# Mutating a minibinder against a Cytophagales DUF4920 protein

The target was a DUF4920 domain-containing protein from Cytophagales, possibly a single domain of it.

Target sequence: MKTSILSLLVTIFTSLAVYAQSDKAPSYFGEKIDAENANDVTELPEMMADQNELTAKVKGTVQAVCQAKGCWMDIDLGNGEVMKVKFKDYGFFVPKDIAGSNVVMEGIARREMVDVETLQHYAEDAGKSEEEVAAIKDPEEKYTFEAIGVIVQ

Starting binder: QRYYYYYYYRDFRRDPRLARNFIRNILKREIPPEQFSEEEREFFRRYASPEQKRQLRELGILPQ

The predicted pose of the binder on its target:
């Protein structure tokens, strides 16, 4: 009959975590946009097969955020790659704790060459080891996105 | 995190207004003064507007 206080504490902790996740109104950053008619971000490689720049509204899942200031985020492209998102004119940041959240964003998608120095910086911000960072030796062609507005859902 | 500002410096050199935008957003974060490096303080000295420098001094991030 005297269920342990431990069982009660675990229940409270679990409930707080669920509560914090489940009561989420969308948050808006940058210019106000709406979520209608967004393409799944996994479509971008196909949409950009013949072009290096595309104005788009896309939806995706945040894989990582800049832990220093929230000044970039990585979006899962669904093909083993990520797309680095920057914010227009550095006019806004995103919260640092939104990894795993769904987002909608509007702006310009680009396929571009990323230099070694930038790739190493991204790896450091993502928490890679010094050995992993130093192993980055070559520029890479990557998808990037310059967002004018972001909805965090 | 001294590499943090490295990849933004090309943009900031081209258009210092972008640096002031960046600093404005940093100021909204209410980051404790002890978390800023000397490299970050030099960035603020170089790029912050006069008003932003006043705010940074009031917050204890830059010296008086």
């Amino acid at each position: 009959m005297k269920t342990s206080i431990l069982s009660l504490l675990v229940t409270i902790f679990t409930s707080l975590a669920v509560y914090a996740q489940s009561d989420k109104a969308p948050s808006y950053f940058g210019e106000k946009i709406d979520a209608e008619n967004a393409n799944d971000v996994t479509e971008l490689p196909e949409m950009m097969a013949d072009q290096n720049e595309l104005t788009a509204k896309v939806k995706g899942t945040v894989q990582a955020v800049c832990q220093a200031k929230g000044c970039w985020m990585d979006i899962d492209l669904g093909n083993g790659e990520v797309m680095k998102v920057k914010f227009k004119d550095y006019g806004f940041f995103v919260p640092k704790d939104i990894a795993g959240s769904n987002v909608v964003m509007e702006g310009i998608a680009r396929r571009e060459m990323v230099d070694v120095e930038t790739l190493q910086h991204y790896a450091e911000d993502a928490g890679k080891s010094e050995e992993e960072v130093a192993a980055i030796k070559d520029p890479e062609e990557k998808y990037t996105f310059e967002a004018i507005g972001v909805i965090v859902q | 995190q001294r590499y943090y500002y490295y990849y933004y410096y090309r943009d900031f050199r081209r258009d210092p207004r972008l640096a002031r935008n960046f600093i404005r957003n940093i100021l909204k974060r209410e980051i404790p003064p002890e978390q800023f490096s000397e490299e970050e303080r030099e960035f603020f000295r170089r790029y912050a507007s006069p008003e932003q420098k006043r705010q940074l001094r009031e917050l204890g991030i830059l010296p008086q």

All structures and binding outcomes here were computed, and none was measured.

## 1. Y4P

The Y4P variant's affinity was estimated to be close to that of the running best, the starting binder. In the binder's N-terminal loop, Y4 had rested against target C66, K69 and C71. Proline made no lasting contact, while binder F36 settled against K69. The aromatic ring therefore seemed dispensable, but the mutation was not kept.

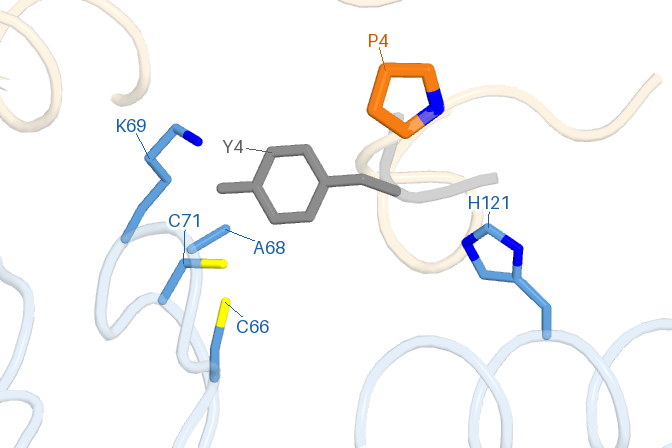
Y4P near target C66, K69 and C71, with the old side chain gray, the new one orange and target residues blue. Each close-up shows one of several predicted models, with close polar atoms joined by dashes; the description keeps to bonds found in a majority of the models.

## 2. F12Y, I26L, L27A and R29N

With the running best as the baseline, F12Y, I26L, L27A and R29N together lowered predicted affinity sharply. F12, in binder helix 1, had lain against target Y90. In helix 2, I26 had touched target K69, L27 had no steady contact, and R29 had covered target F93 while hydrogen-bonding to the backbone of K69 and V94. The short asparagine may have lacked that reach, but the variant could not be placed reliably, and no single mutation could be blamed.

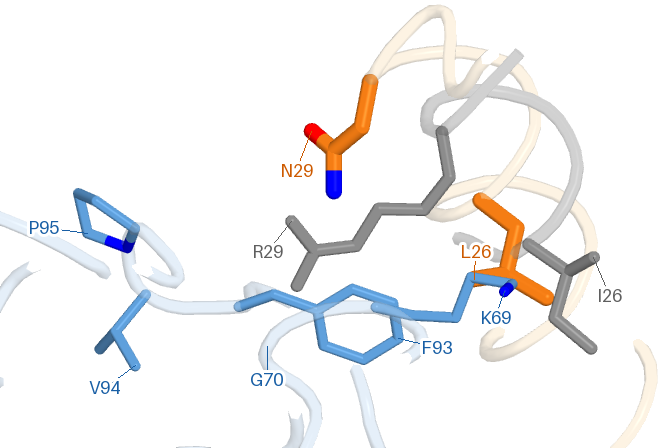
R29N and I26L beside target K69, F93 and V94.

## 3. E40I

In the model, the E40I variant engaged the target less strongly than the running best did. E40, in binder helix 3, had formed a salt bridge with target K69, which uncharged isoleucine cannot do. The new binding geometry was uncertain, but this isolated mutation suggested that the charge pair mattered.

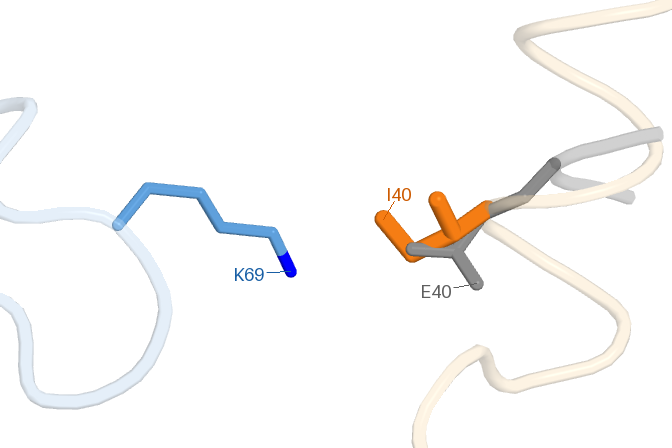
E40I beside target K69.

## 4. D11G, F12Y, R24E and R29Q

For D11G, F12Y, R24E and R29Q combined, predicted binding was much lower. In binder helix 1, D11 had hydrogen-bonded to target Y90, which F12 also touched. In helix 2, R24 had only grazed target G91, whereas R29 had reached F93 and the nearby target backbone. Glycine removes a hydrogen-bonding side chain and tends to loosen helices, but without a dependable complex its share of the loss remained unknown.

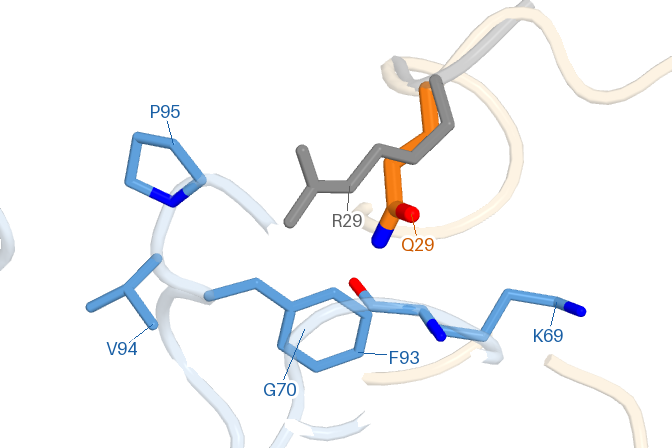
R29Q near target K69, F93 and V94, with the variant overlaid on the earlier design's pose.

## 5. Y7P

The Y7P variant looked, by prediction, like neither a better nor a worse binder than the running best. Early in binder helix 1, Y7 had hydrogen-bonded to target W72 and leaned on Y122. Proline retained only the Y122 contact, and binder Y4 left target K69. Proline is often tolerated in a helix's first turn, which may explain the even result. The running best stayed unchanged.

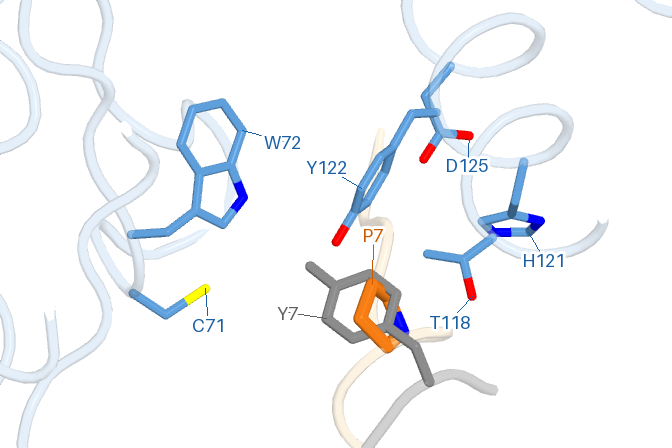
Y7P near target W72 and Y122.

## 6. Y6N

The Y6N variant's affinity was estimated to be about that of the running best. Y6, in binder helix 1, had lain against target E117 and hydrogen-bonded to it. The shorter asparagine found no steady partner, and binder Y4 again left target K69. These contacts apparently contributed little, and the mutation was set aside.

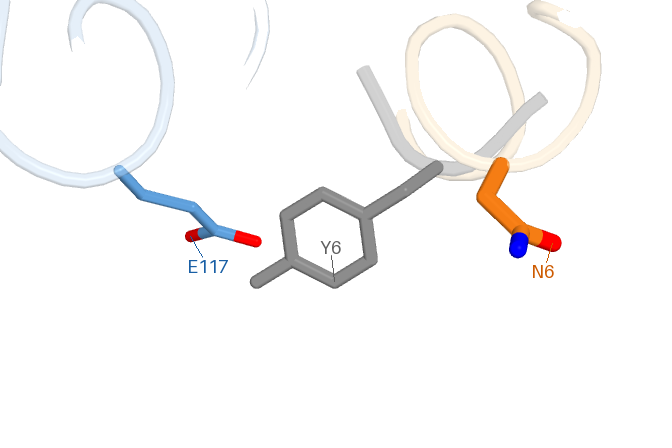
Y6N beside target E117.

## 7. Y6M, N21D, N25F and E40R

Against the running best, Y6M, N21D, N25F and E40R lowered predicted affinity greatly. Besides replacing Y6, they altered binder helix 2, where N21 had hydrogen-bonded to the backbone of target D89, and N25 to that of Y90 and G91. Neither aspartate nor phenylalanine offers a side-chain donor, and E40R put a positive charge where target K69 had met a negative one. Any of these could have hurt, and no trustworthy pose emerged.

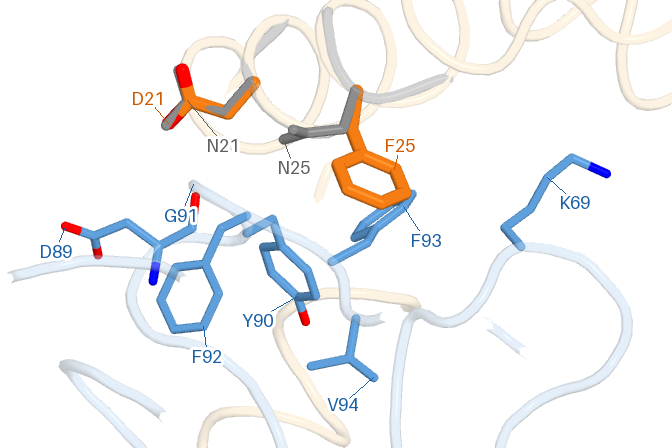
N25F and N21D near target D89, Y90 and G91, with the variant overlaid on the earlier design's pose.

## 8. L18A and L59Y

The variant with L18A and L59Y was computed to engage the target less strongly than the running best did. L18, in binder helix 2, had nestled against target D89 and Y90, while L59, in helix 4, had no steady target contact. Alanine may have left a gap, or tyrosine may have disturbed the binder's fold. The modelled complex was too uncertain to decide.

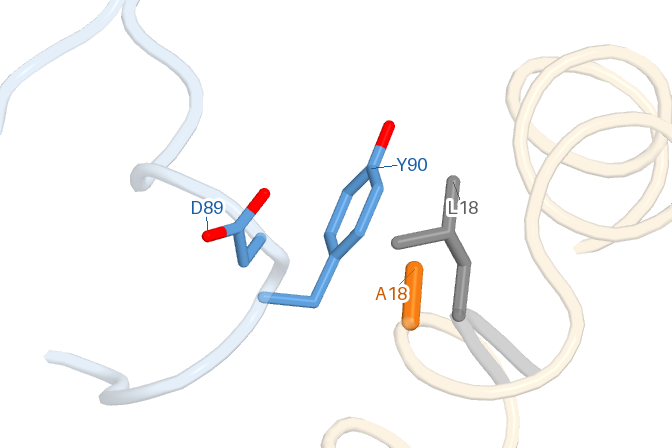
L18A beside target D89 and Y90.

## 9. D11W, L18K, I26Q and F36Y

For D11W, L18K, I26Q and F36Y together, predicted binding was far lower. Binder D11 and L18 had both met target Y90, I26 had touched target K69, and the binder's loop residue F36 had brushed that same lysine. Added bulk at position 11 and polar groups at 18 and 26 plausibly spoiled the fit, although no reliable pose was available to show it.

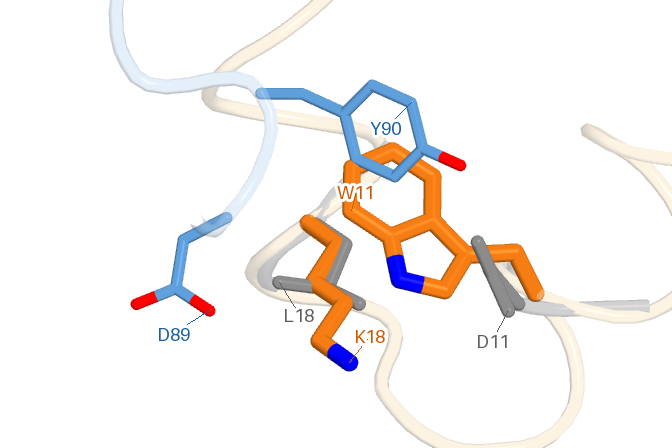
D11W and L18K near target D89 and Y90, with the variant overlaid on the earlier design's pose.

## 10. N25S

In the prediction, the N25S variant looked about as good a binder as the running best. In binder helix 2, serine preserved the hydrogen bond to the backbone of target Y90 and the contact with F93, but gave up G91 and F92. Binder F36 gained contact with target K69. A small donor seemed sufficient here, though the mutation was not carried forward.

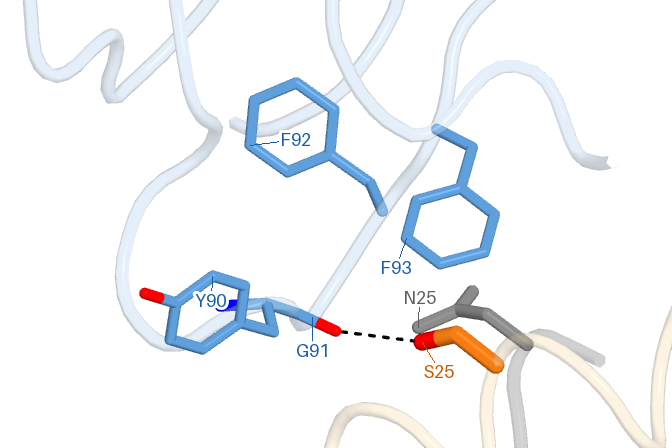
N25S beside target Y90, G91, F92 and F93.

## 11. R10M, D11A, R29Q and I31L

With R10M, D11A, R29Q and I31L, affinity was estimated to be lower than that of the running best. Binder R10, in helix 1, had no steady partner, and I31, in the loop after helix 2, had touched target K69. Alanine could not repeat D11's hydrogen bond to target Y90, and glutamine shortened the side chain lying over target F93. The variant's placement was unresolved, so both explanations remained tentative.

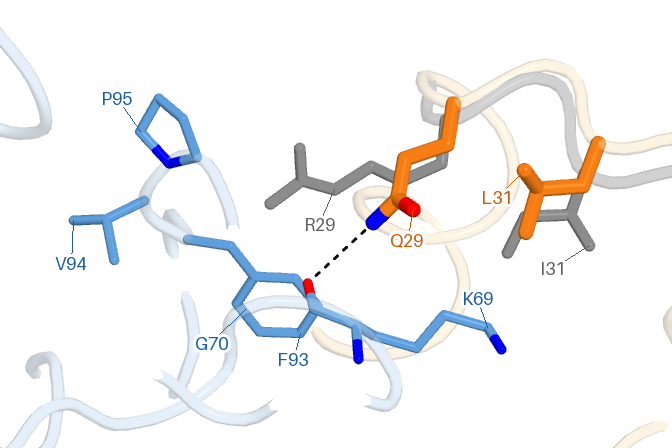
R29Q and I31L near target K69, F93 and V94.

## 12. Y8L, F22M, R29M and I31L

Relative to the running best, Y8L, F22M, R29M and I31L raised predicted affinity greatly, and all were carried forward. In binder helix 1, L8 kept target Y90 and exchanged C71 for W72. In helix 2, M22 occupied phenylalanine's place against target C71, Y90 and F93, while M29 traded arginine's backbone hydrogen bonds for packing against K69 and F93. L31 stayed on target K69.

The binder's N-terminal loop also shifted. Y4 left target K69, met Q67 and hydrogen-bonded through its backbone to W72, and Y5 reached A68. Adaptable aliphatic side chains may have fitted this largely nonpolar surface better, but no mutation could be credited alone.

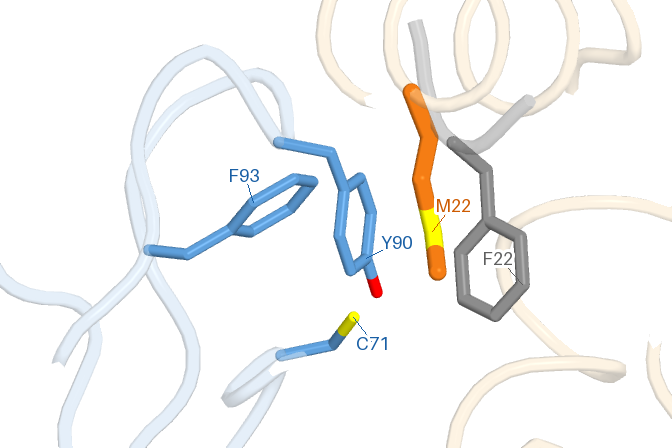
F22M against target C71, Y90 and F93.

## 13. Y3W, Y4F, R10L and F12I

The variant bearing Y3W, Y4F, R10L and F12I was predicted to engage the target less strongly than the new running best did. In the binder's N-terminal loop, W3 only skimmed target D125, as tyrosine had. F4 gained target C71 but lost Q67 and the backbone hydrogen bond to W72. In helix 1, L10 forfeited the salt bridge R10 had by then formed with target E112, and I12 lost F12's contact with Y90. Binder Y5 also left target A68 and C71, and L8 left W72, suggesting a general loosening of this end.

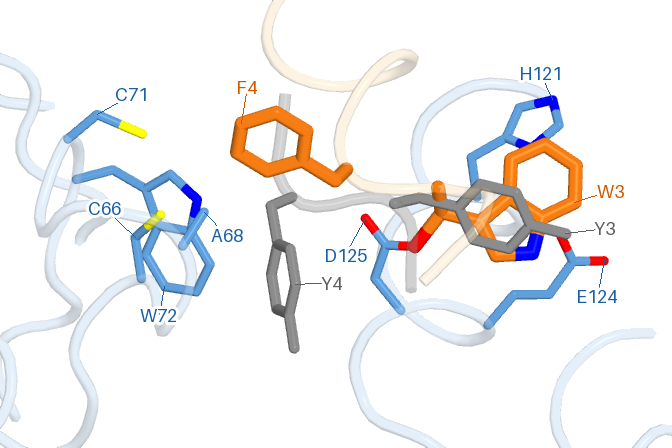
Y4F and Y3W near target C66, A68, C71 and D125.

## 14. Y4P

For Y4P on this background, predicted binding was higher, and the variant became the running best. Proline gave up target C66 and Q67 but kept A68 and the backbone hydrogen bond to W72. Binder Q1 now lay against target C66 and hydrogen-bonded to the backbone of V65 and Q67, although binder Y5 lost target C71. Proline may have made room for Q1 and stiffened a loop that was already well placed. In the starting binder, where Y4P was neutral, position 4 had lacked the W72 bond.

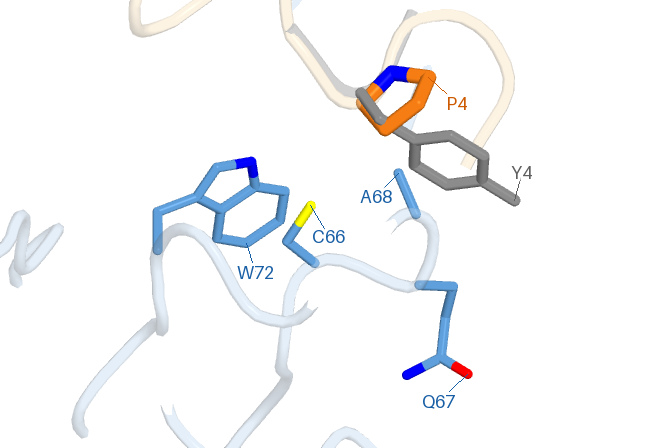
Y4P beside target C66, Q67, A68 and W72.

## 15. L31E

The L31E variant looked, in the model, like a worse binder than the running best. Glutamate in this binder loop kept the contact with target K69 and added a salt bridge, while binder Y5 and L8 gained target C71. However, binder Q1 lost its hold on target V65, C66 and Q67. The new charge pair may not have repaid that loss or the cost of stripping water from a carboxylate.

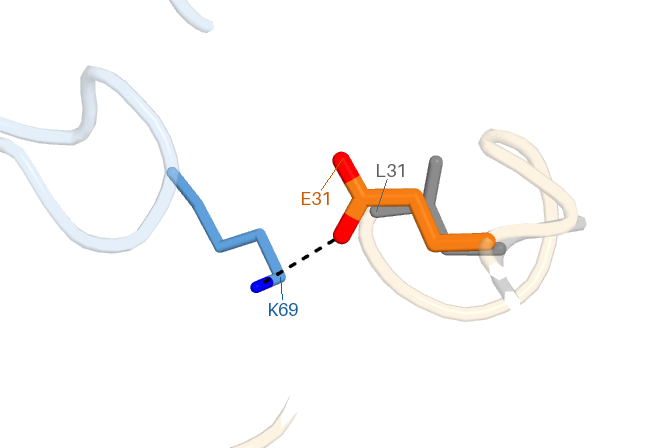
L31E beside target K69.

## 16. Y5F and Y7P

The affinity of the variant with Y5F and Y7P was estimated to be higher than that of the running best, and both mutations were kept. In the binder's N-terminal loop, F5 retained target A68 and added C66, a mostly nonpolar patch suited to a ring without a hydroxyl. P7 touched target W72, K84 and Y122, just as tyrosine had, so contacts did not explain any contribution from it. Y7P alone had been neutral, but on a different background, leaving the credit unassigned.

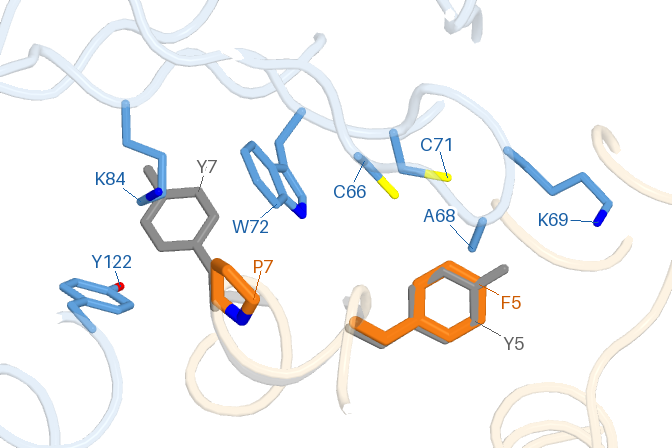
Y7P and Y5F near target C66, A68, W72, K84 and Y122.

## The resulting binder

Variant 16 was the best overall, with a confidently modelled interface and far better predicted binding than the start. It carried Y4P, Y5F, Y7P, Y8L, F22M, R29M and I31L.

Final binder: QRYPFYPLYRDFRRDPRLARNMIRNILKMELPPEQFSEEEREFFRRYASPEQKRQLRELGILPQ

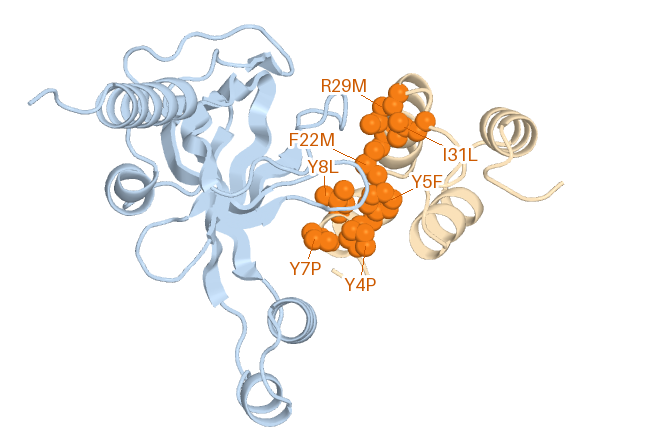
The final complex, with the target pale blue, the binder pale orange and side chains differing from the start as orange spheres.

## What the predictions favored

The predictions favored nonpolar cover over target C71, W72, Y90 and F93, supplied by binder L8, F12, L18, M22, I26 and M29. Polar groups bordered it: binder D11 paired with target K86 and Y90, while N21 and N25 hydrogen-bonded to the backbone of D89 and Y90. Serine sufficed at position 25.

Around target K69, the favored arrangement was hydrophobic contact from binder positions 26, 29, 31 and 36, with an acid at 40. At the binder's N-terminus, it was Q1 against the backbone of target V65 and Q67, proline at 4, and phenylalanine at 5 over C66 and A68. Tyrosine appeared unnecessary at 6 and 7.

The clearest changes to avoid were removing the acid at binder position 40 and introducing one at 31. Replacing D11, F12 or L18, or placing an amide side chain at 29, also accompanied weaker predicted binding, though always alongside other mutations.